User: A lysine juts from a helical stretch of my target, close to a run of acidic residues. The target is a stress-response A/B barrel domain-containing protein from Pezizomycotina, and the binder is a nanobody, numbered sequentially along its chain.

Target: MSKIYRVTLFKLPKEEDINGVLPKYAALKDEAKKDGKPYILSASASRIHQDPRNQGFTVCATTSFASLDDMRYYDNEDEAHGAIKTYLKQRVEGPPLMVYMDKE

Starting nanobody: EVQLVESGGGVVQPGGSLRLSCAASGFTFRLSIMYWYRQAAGIERELIASINRRGFTYYVDSVKGRFTISRDNSENTMYLQMNSLRAEDTGLYYCAAEEAPDGGVPSPWDDYWGQGTLVTVSS

The predicted pose of the binder on its target:
């Protein structure tokens, strides 16, 4: 009842940057640790198909967590996600769009 | 209102050292993720180091092993120790803050920014 699903859309205009970020998300579930243990329920990223309605977004990352506390850890304290965030901050065009929701 | 004030920039010879400071006010510093960026003339601002609320650090390859980011939550201050400086390290150095309210989710792209401090490395 308290699972959190998160979708984040990025504008990465360079193909090489898209190719660089996808494997980082693929490894994220295994690399991210909270108190020495994996805590991310799922993590992946995919290239967005070109479509006039996509508003320039090129990559969709999906992550899920057992609780809002785990998502706060992911954003504020996690080393593996911190490395991804730093990679993206150097490469994104404008702010990402991020939403998160409960899974009942 | 949020203020970030960088200091410690100056002129130094190659191989020298500088320590930059970023004094913060107007937000809960201990809950923030802090960043150092630099901008050389004619080049886009580049992120070079970050430190999260637990003290985990990240560095880009060009500064790794030479620069050390740190924070002092009791003084609301972040630091950048720059050693073995090179000519290519010349630029305007900015601190930035990504605030997360206690119990909240940060907005990673609504960062607060300082005005910058100039570092010149020349022989």
């Amino acid at each position: 009842m308290s699972k959190i699903y998160r979708v984040t859309l990025f504008k990465l205009p360079k193909e090489e940057d898209i190719n660089g970020v996808l494997p980082k998300y693929a490894a994220l579930k295994d690399e991210a640790k909270k108190d020495g243990k994996p805590y991310i329920l799922s993590a992946s990223a995919s290239r967005i198909h070109q479509d006039p309605r996509n508003q320039g977004f090129t990559v969709c990352a999906t992550t899920s967590f057992a609780s809002l506390d785990d998502m706060r850890y992911y954003d504020n304290e996690d080393e593996a996600h911190g490395a991804i965030k730093t990679y993206l901050k150097q490469r994104v065009e404008g702010p990402p769009l991020m939403v998160y929701m409960d899974k009942e | 209102e949020v203020q970030l004030v960088e200091s410690g920039g100056g002129v130094v010879q190659p191989g020298g050292s500088l320590r930059l400071s970023c004094a913060a006010s107007g937000f809960t510093f201990r809950l923030s993720i802090m960043y150092w960026y630099r901008q050389a003339a004619g080049i886009e601002r580049e992120l070079i180091a970050s430190i999260n609320r637990r003290g985990f650090t990240y560095y880009v390859d060009s500064v790794k092993g030479r620069f050390t980011i740190s924070r002092d939550n009791s003084e609301n201050t972040m630091y950048l120790q720059m050693n073995s400086l090179r000519a290519e390290d010349t630029g305007l150095y900015y601190c930035a803050a990504e605030e997360a309210p206690d119990g909240g989710v940060p907005s990673p792209w609504d960062d607060y920014w300082g005005q910058g401090t100039l570092v010149t490395v020349s022989s």

What does Phe56→Lys in the binder do?

Model: All the structures and binding effects I describe are computed, not measured. This CDR2 mutation gives a predicted loss. It swaps an aromatic ring for a flexible, positive side chain, but neither version has a reliable placement on the target, so contacts cannot explain why.

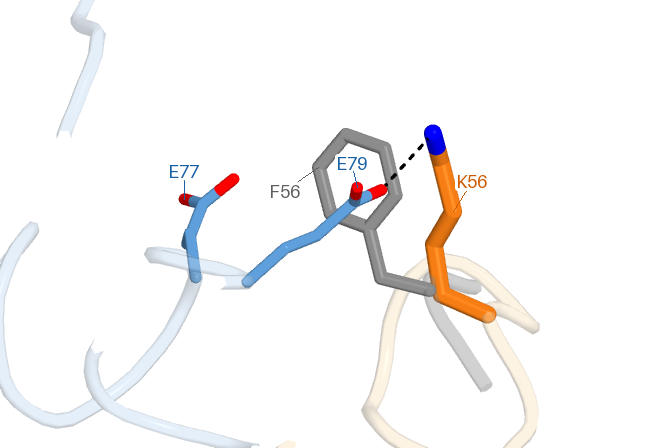
Phe56→Lys is shown with the old side chain in gray, the new one in orange, and target Glu77 and Glu79 in blue. The close-ups each come from a single predicted structure, whose polar contacts are dashed; the description keeps to bonds found in a majority of the models.

User: What about Arg54→His with Pro106→Asn?

Model: The pair comes out behind the start in the prediction. CDR2 gives up a positive charge and CDR3 a rigid proline, but the binding mode stays uncertain and neither mutation can be singled out.

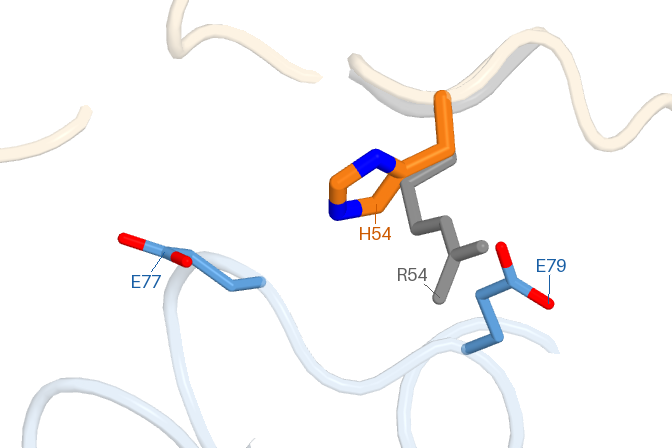
Arg54→His appears near target Glu77 and Glu79, with the old binder overlaid on the new pose.

User: And Glu98→Val?

Model: It is predicted to be damaging, so the start remains the best design so far. A CDR3 acid becomes a branched hydrophobic residue, again with no dependable complex to interpret.

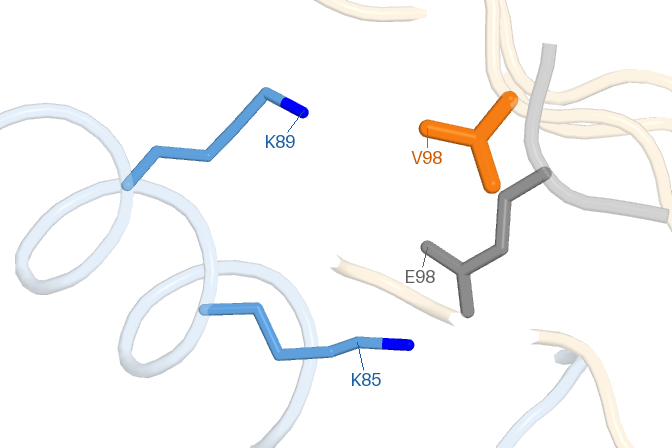
Glu98→Val is shown with target Lys85 and Lys89.

User: How does Tyr58→Phe with Asp102→Glu fare?

Model: It brings a large predicted gain, and both mutations carry forward. The binder now has a credible placement, with Phe58 in CDR2 lying against target Glu79, Gly82, Ala83 and Thr86. The small glycine and alanine plausibly leave room for a ring on the helix. Binder Glu102 in CDR3 makes no lasting contact, though that does not prove Phe58 alone is responsible.

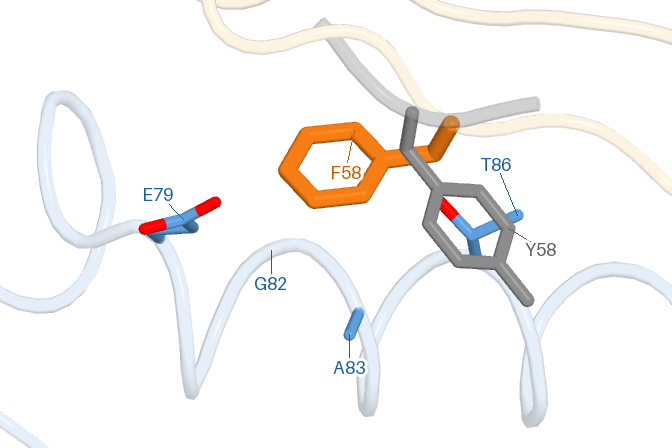
Tyr58→Phe is shown with target Glu79, Gly82, Ala83 and Thr86.

User: What happens on adding Ile33→Tyr?

Model: It comes out ahead in the prediction and becomes the best design so far. In CDR1, isoleucine only grazes target Asp75, Asn76 and Lys85, whereas tyrosine rests against Lys85. A ring along the lysine's hydrocarbon stem may outweigh the hydrogen bond lost between the binder's Gly104 backbone and target Arg72.

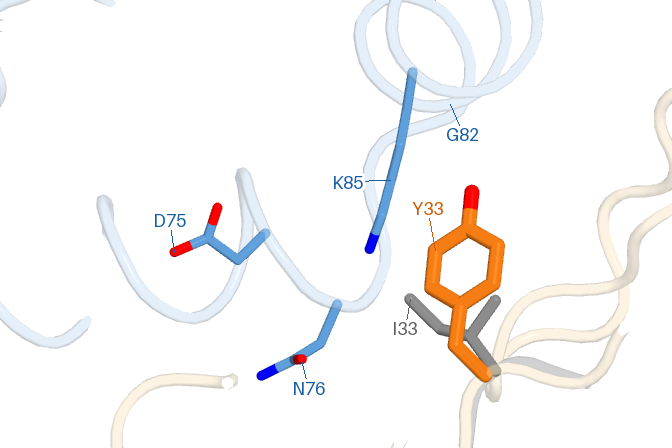
Ile33→Tyr is shown with target Asp75, Asn76, Gly82 and Lys85.

User: What about Ala100→Pro with Val105→Asp?

Model: These CDR3 mutations give a large predicted loss. Beforehand, binder Ala100 brushes target Asn76, and binder Val105 sits against target Met71 and Tyr100. Afterwards, the binder cannot be placed reliably. Proline may distort the loop, or aspartate may be too polar for that hydrophobic patch.

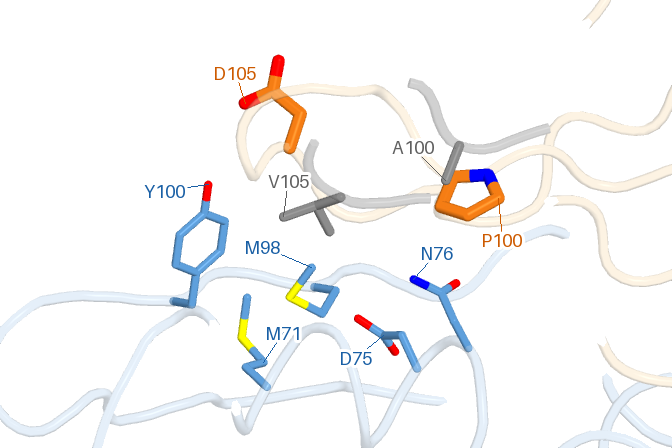
Val105→Asp and Ala100→Pro are shown with target Met71, Asp75, Asn76, Met98 and Tyr100.

User: And Thr28→Ile with Phe58→Asn?

Model: This design falls far behind in the prediction. Position 28 in CDR1 has no persistent contact either way. Binder Asn58 keeps target Ala83 and Thr86 and hydrogen-bonds to the Gly82 backbone, but loses Glu79. Elsewhere, binder Val105 gains target Asp75, and the binder's Pro108 backbone bonds to target Lys89. Added contacts evidently need not mean a better design.

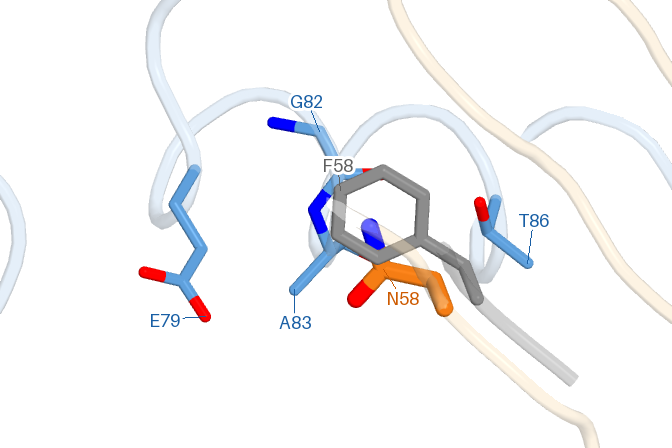
Phe58→Asn is shown with target Glu79, Gly82, Ala83 and Thr86.

User: How about Tyr35→Lys with Arg53→Gln?

Model: The pair is predicted to be very damaging. In the best design so far, Tyr35 in CDR1 leans on target Lys89, and Arg53 in CDR2 on target Asn76. The mutant has no trustworthy placement. Putting a lysine beside Lys89 could cause repulsion, but shortening Arg53 may also matter.

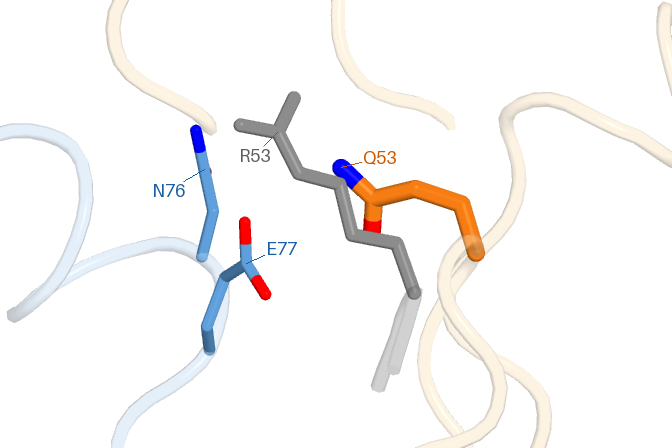
Arg53→Gln is shown with target Asn76 and Glu77.

User: What does Pro106→Arg do?

Model: The predicted loss is large. The CDR3 proline nestles against target Asp75 and Asn76, while arginine finds no steady partner despite the nearby acids. Binder Tyr33 gains target Gly82, but binder Asn52 loses its packing with target Glu77, and binder Phe58 with target Glu79 and Gly82. Proline probably holds a loop shape that helps seat the rest of the interface.

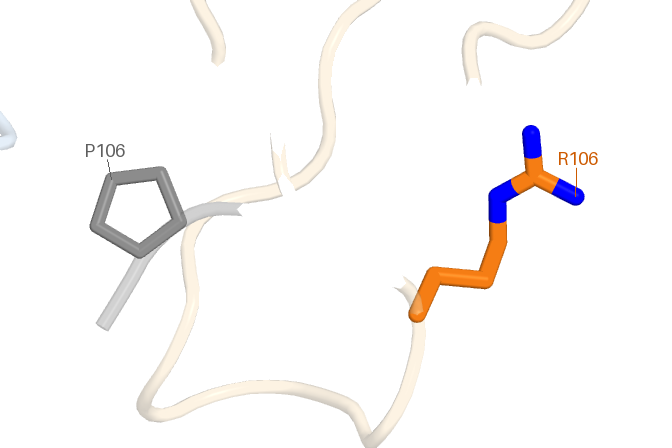
Pro106→Arg is shown with the old binder overlaid on the new pose and no target residue near enough to draw.

User: And Phe58→Asn by itself?

Model: It is a predicted loss, though milder than with Thr28→Ile alongside. Asparagine still meets target Ala83 and Thr86 but gives up Glu79 and Gly82. This suggests that a small amide cannot cover the helix face as the ring does, and Phe58 stays.

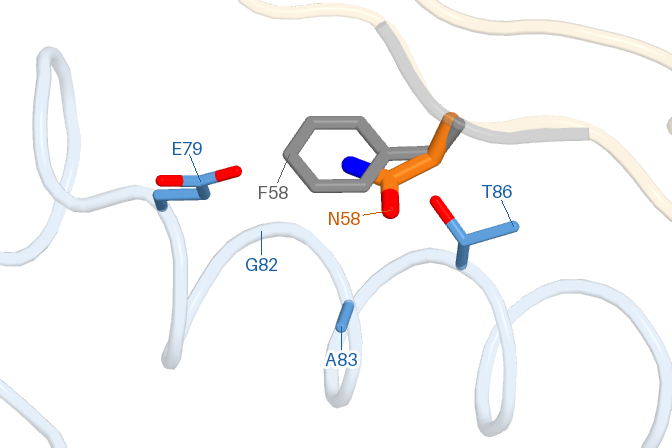
Phe58→Asn appears beside target Glu79, Gly82, Ala83 and Thr86.

User: What about Gly104→Ser?

Model: It comes out far behind in the prediction. Either residue at this CDR3 position only skims target Arg72, so local contacts do not explain it. Binder Asn52 loses its packing against target Glu77, perhaps because the loop needs glycine's backbone freedom and shifts the binder without it.

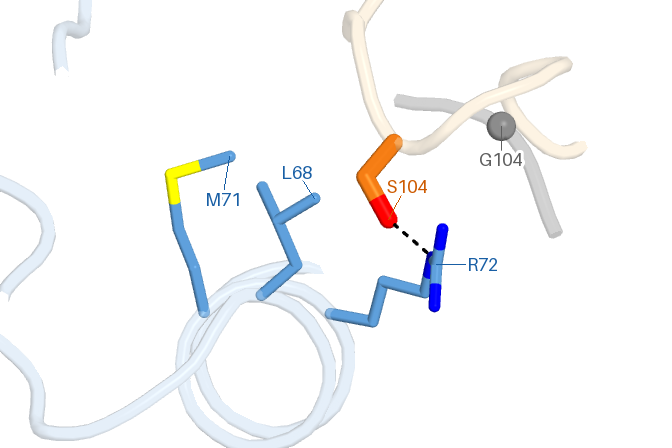
Gly104→Ser is shown with target Leu68, Met71 and Arg72.

User: And next door, Gly103→Leu?

Model: That is predicted to be strongly damaging. Glycine's backbone hydrogen bond to target Arg72 gives way to leucine packing against target Tyr100. In the framework, the Leu47 backbone gains a hydrogen bond to target Gln90 while Val60 loses its contact there. Binder Asn52 also stops packing against target Glu77. The new hydrophobic contact seems a poor trade for the original loop fit.

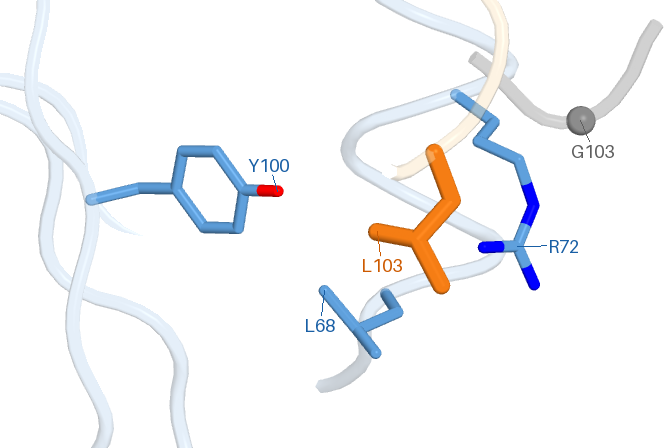
Gly103→Leu appears with target Leu68, Arg72 and Tyr100, with the old binder overlaid on the new pose.

User: How does Tyr35→Gln with Arg53→Trp fare?

Model: It gives a large predicted loss. The original residues contact target Lys89 and Asn76 respectively, and without them no convincing complex emerges. Removing the ring at 35, crowding position 53, or both could be responsible.

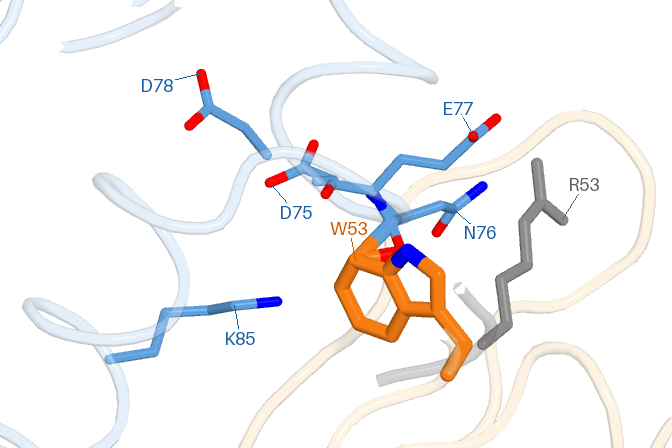
Arg53→Trp is shown with target Asp75, Asn76, Glu77, Asp78 and Lys85.

User: What about Tyr35→Phe with Asn52→Phe?

Model: The prediction puts it far behind. Binder Phe35 retains target Lys89, but Phe52 in CDR2 exchanges asparagine's packing and backbone hydrogen bond at target Glu77 for contact with Gly82. Binder Glu98 loses its salt bridge to target Lys85, and binder Val60 its contact with target Gln90. The contacts cast suspicion on position 52, though the two mutations are not separated.

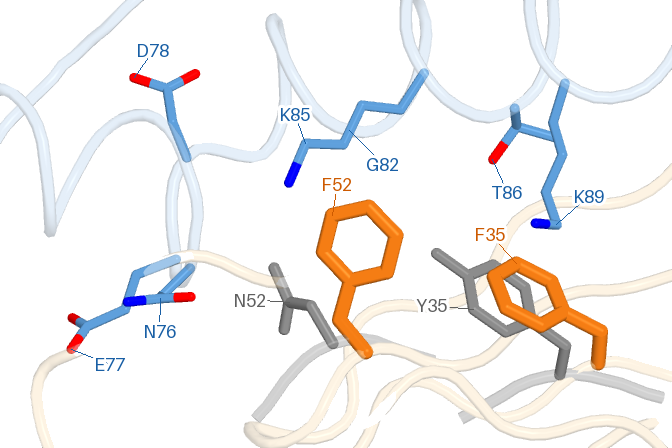
Asn52→Phe and Tyr35→Phe are shown with target residues including Glu77, Gly82, Lys85 and Lys89.

User: And Gly103→Ile with Val105→Leu?

Model: Together they are predicted to be very damaging. Binder Ile103 loses the backbone bond to target Arg72 and finds no replacement. Binder Leu105 only grazes target Tyr100, where valine meets both it and Met71. Packing also disappears between binder Asn52 and target Glu77, and binder Val60 and target Gln90. As with Gly103→Leu, bulk at 103 may displace the loop.

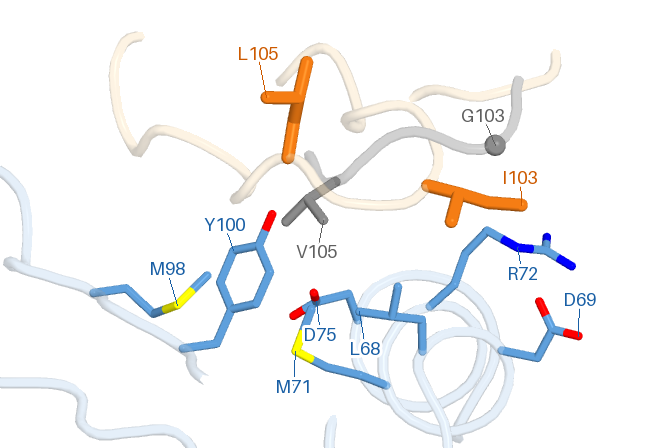
Val105→Leu and Gly103→Ile are shown with target residues including Met71, Arg72, Asp75 and Tyr100.

User: What about Tyr33→Trp with Val105→Leu?

Model: This pair is predicted to be advantageous, and both are kept. Binder Trp33 retains target Lys85, adds Gly82 and hydrogen-bonds to the Asp75 backbone, presumably through its indole NH. With Gly103 intact, binder Leu105 covers target Arg72 and Asp75 as well as Met71 and Tyr100. Binder Arg53 gains a hydrogen bond to target Asn76, while binder Val60 loses target Gln90. Both larger side chains appear to fill space better, but neither can take sole credit.

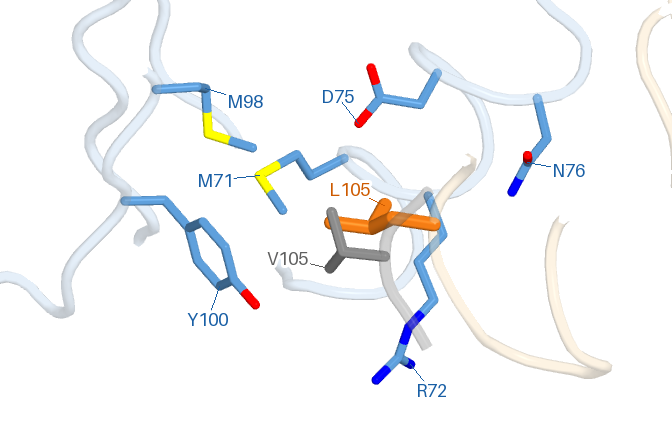
Val105→Leu is shown with target Met71, Arg72, Asp75, Asn76, Met98 and Tyr100.

User: Which design is best overall?

Model: The one carrying Ile33→Trp, Tyr58→Phe, Asp102→Glu and Val105→Leu. It comes out far ahead of the start in the prediction, with moderate confidence in its modelled interface.

Final nanobody: EVQLVESGGGVVQPGGSLRLSCAASGFTFRLSWMYWYRQAAGIERELIASINRRGFTFYVDSVKGRFTISRDNSENTMYLQMNSLRAEDTGLYYCAAEEAPEGGLPSPWDDYWGQGTLVTVSS

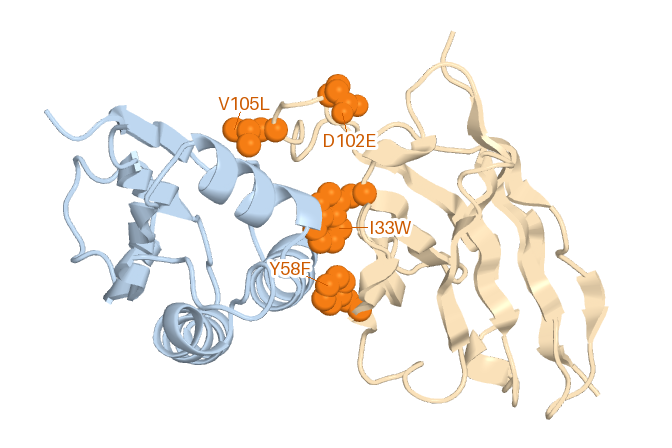
The whole complex shows the target in pale blue, the binder in pale orange, and side chains that differ from the start as orange spheres.

User: So what does this target want from a binder?

Model: The predictions favor aromatic rings along its helical face: binder Phe58 over target Gly82 and Ala83, Trp33 against target Lys85, and Tyr35 against target Lys89. They also favor an aliphatic residue at binder position 105, beside target Met71 and Tyr100. Binder Trp109 covers the target loop from Val92 to Pro96, though no mutation tests it.

Polar contacts complete the modelled interface. Binder Glu98 pairs with target Lys85 and Lys89, and binder Asp111 with Lys89 too. Binder Asn52, Arg53 and Arg54 hydrogen-bond to the target's Glu77 backbone, Asn76 and Tyr73 respectively.

In CDR3, the predictions favor keeping Gly103, Gly104 and Pro106, probably for loop shape, and in CDR2 they disfavor trading the ring at 58 for a small amide. On weaker evidence from paired mutations, they also disfavor charge at binder positions 35 and 105, proline at 100, and bulky rings at 52 and 53.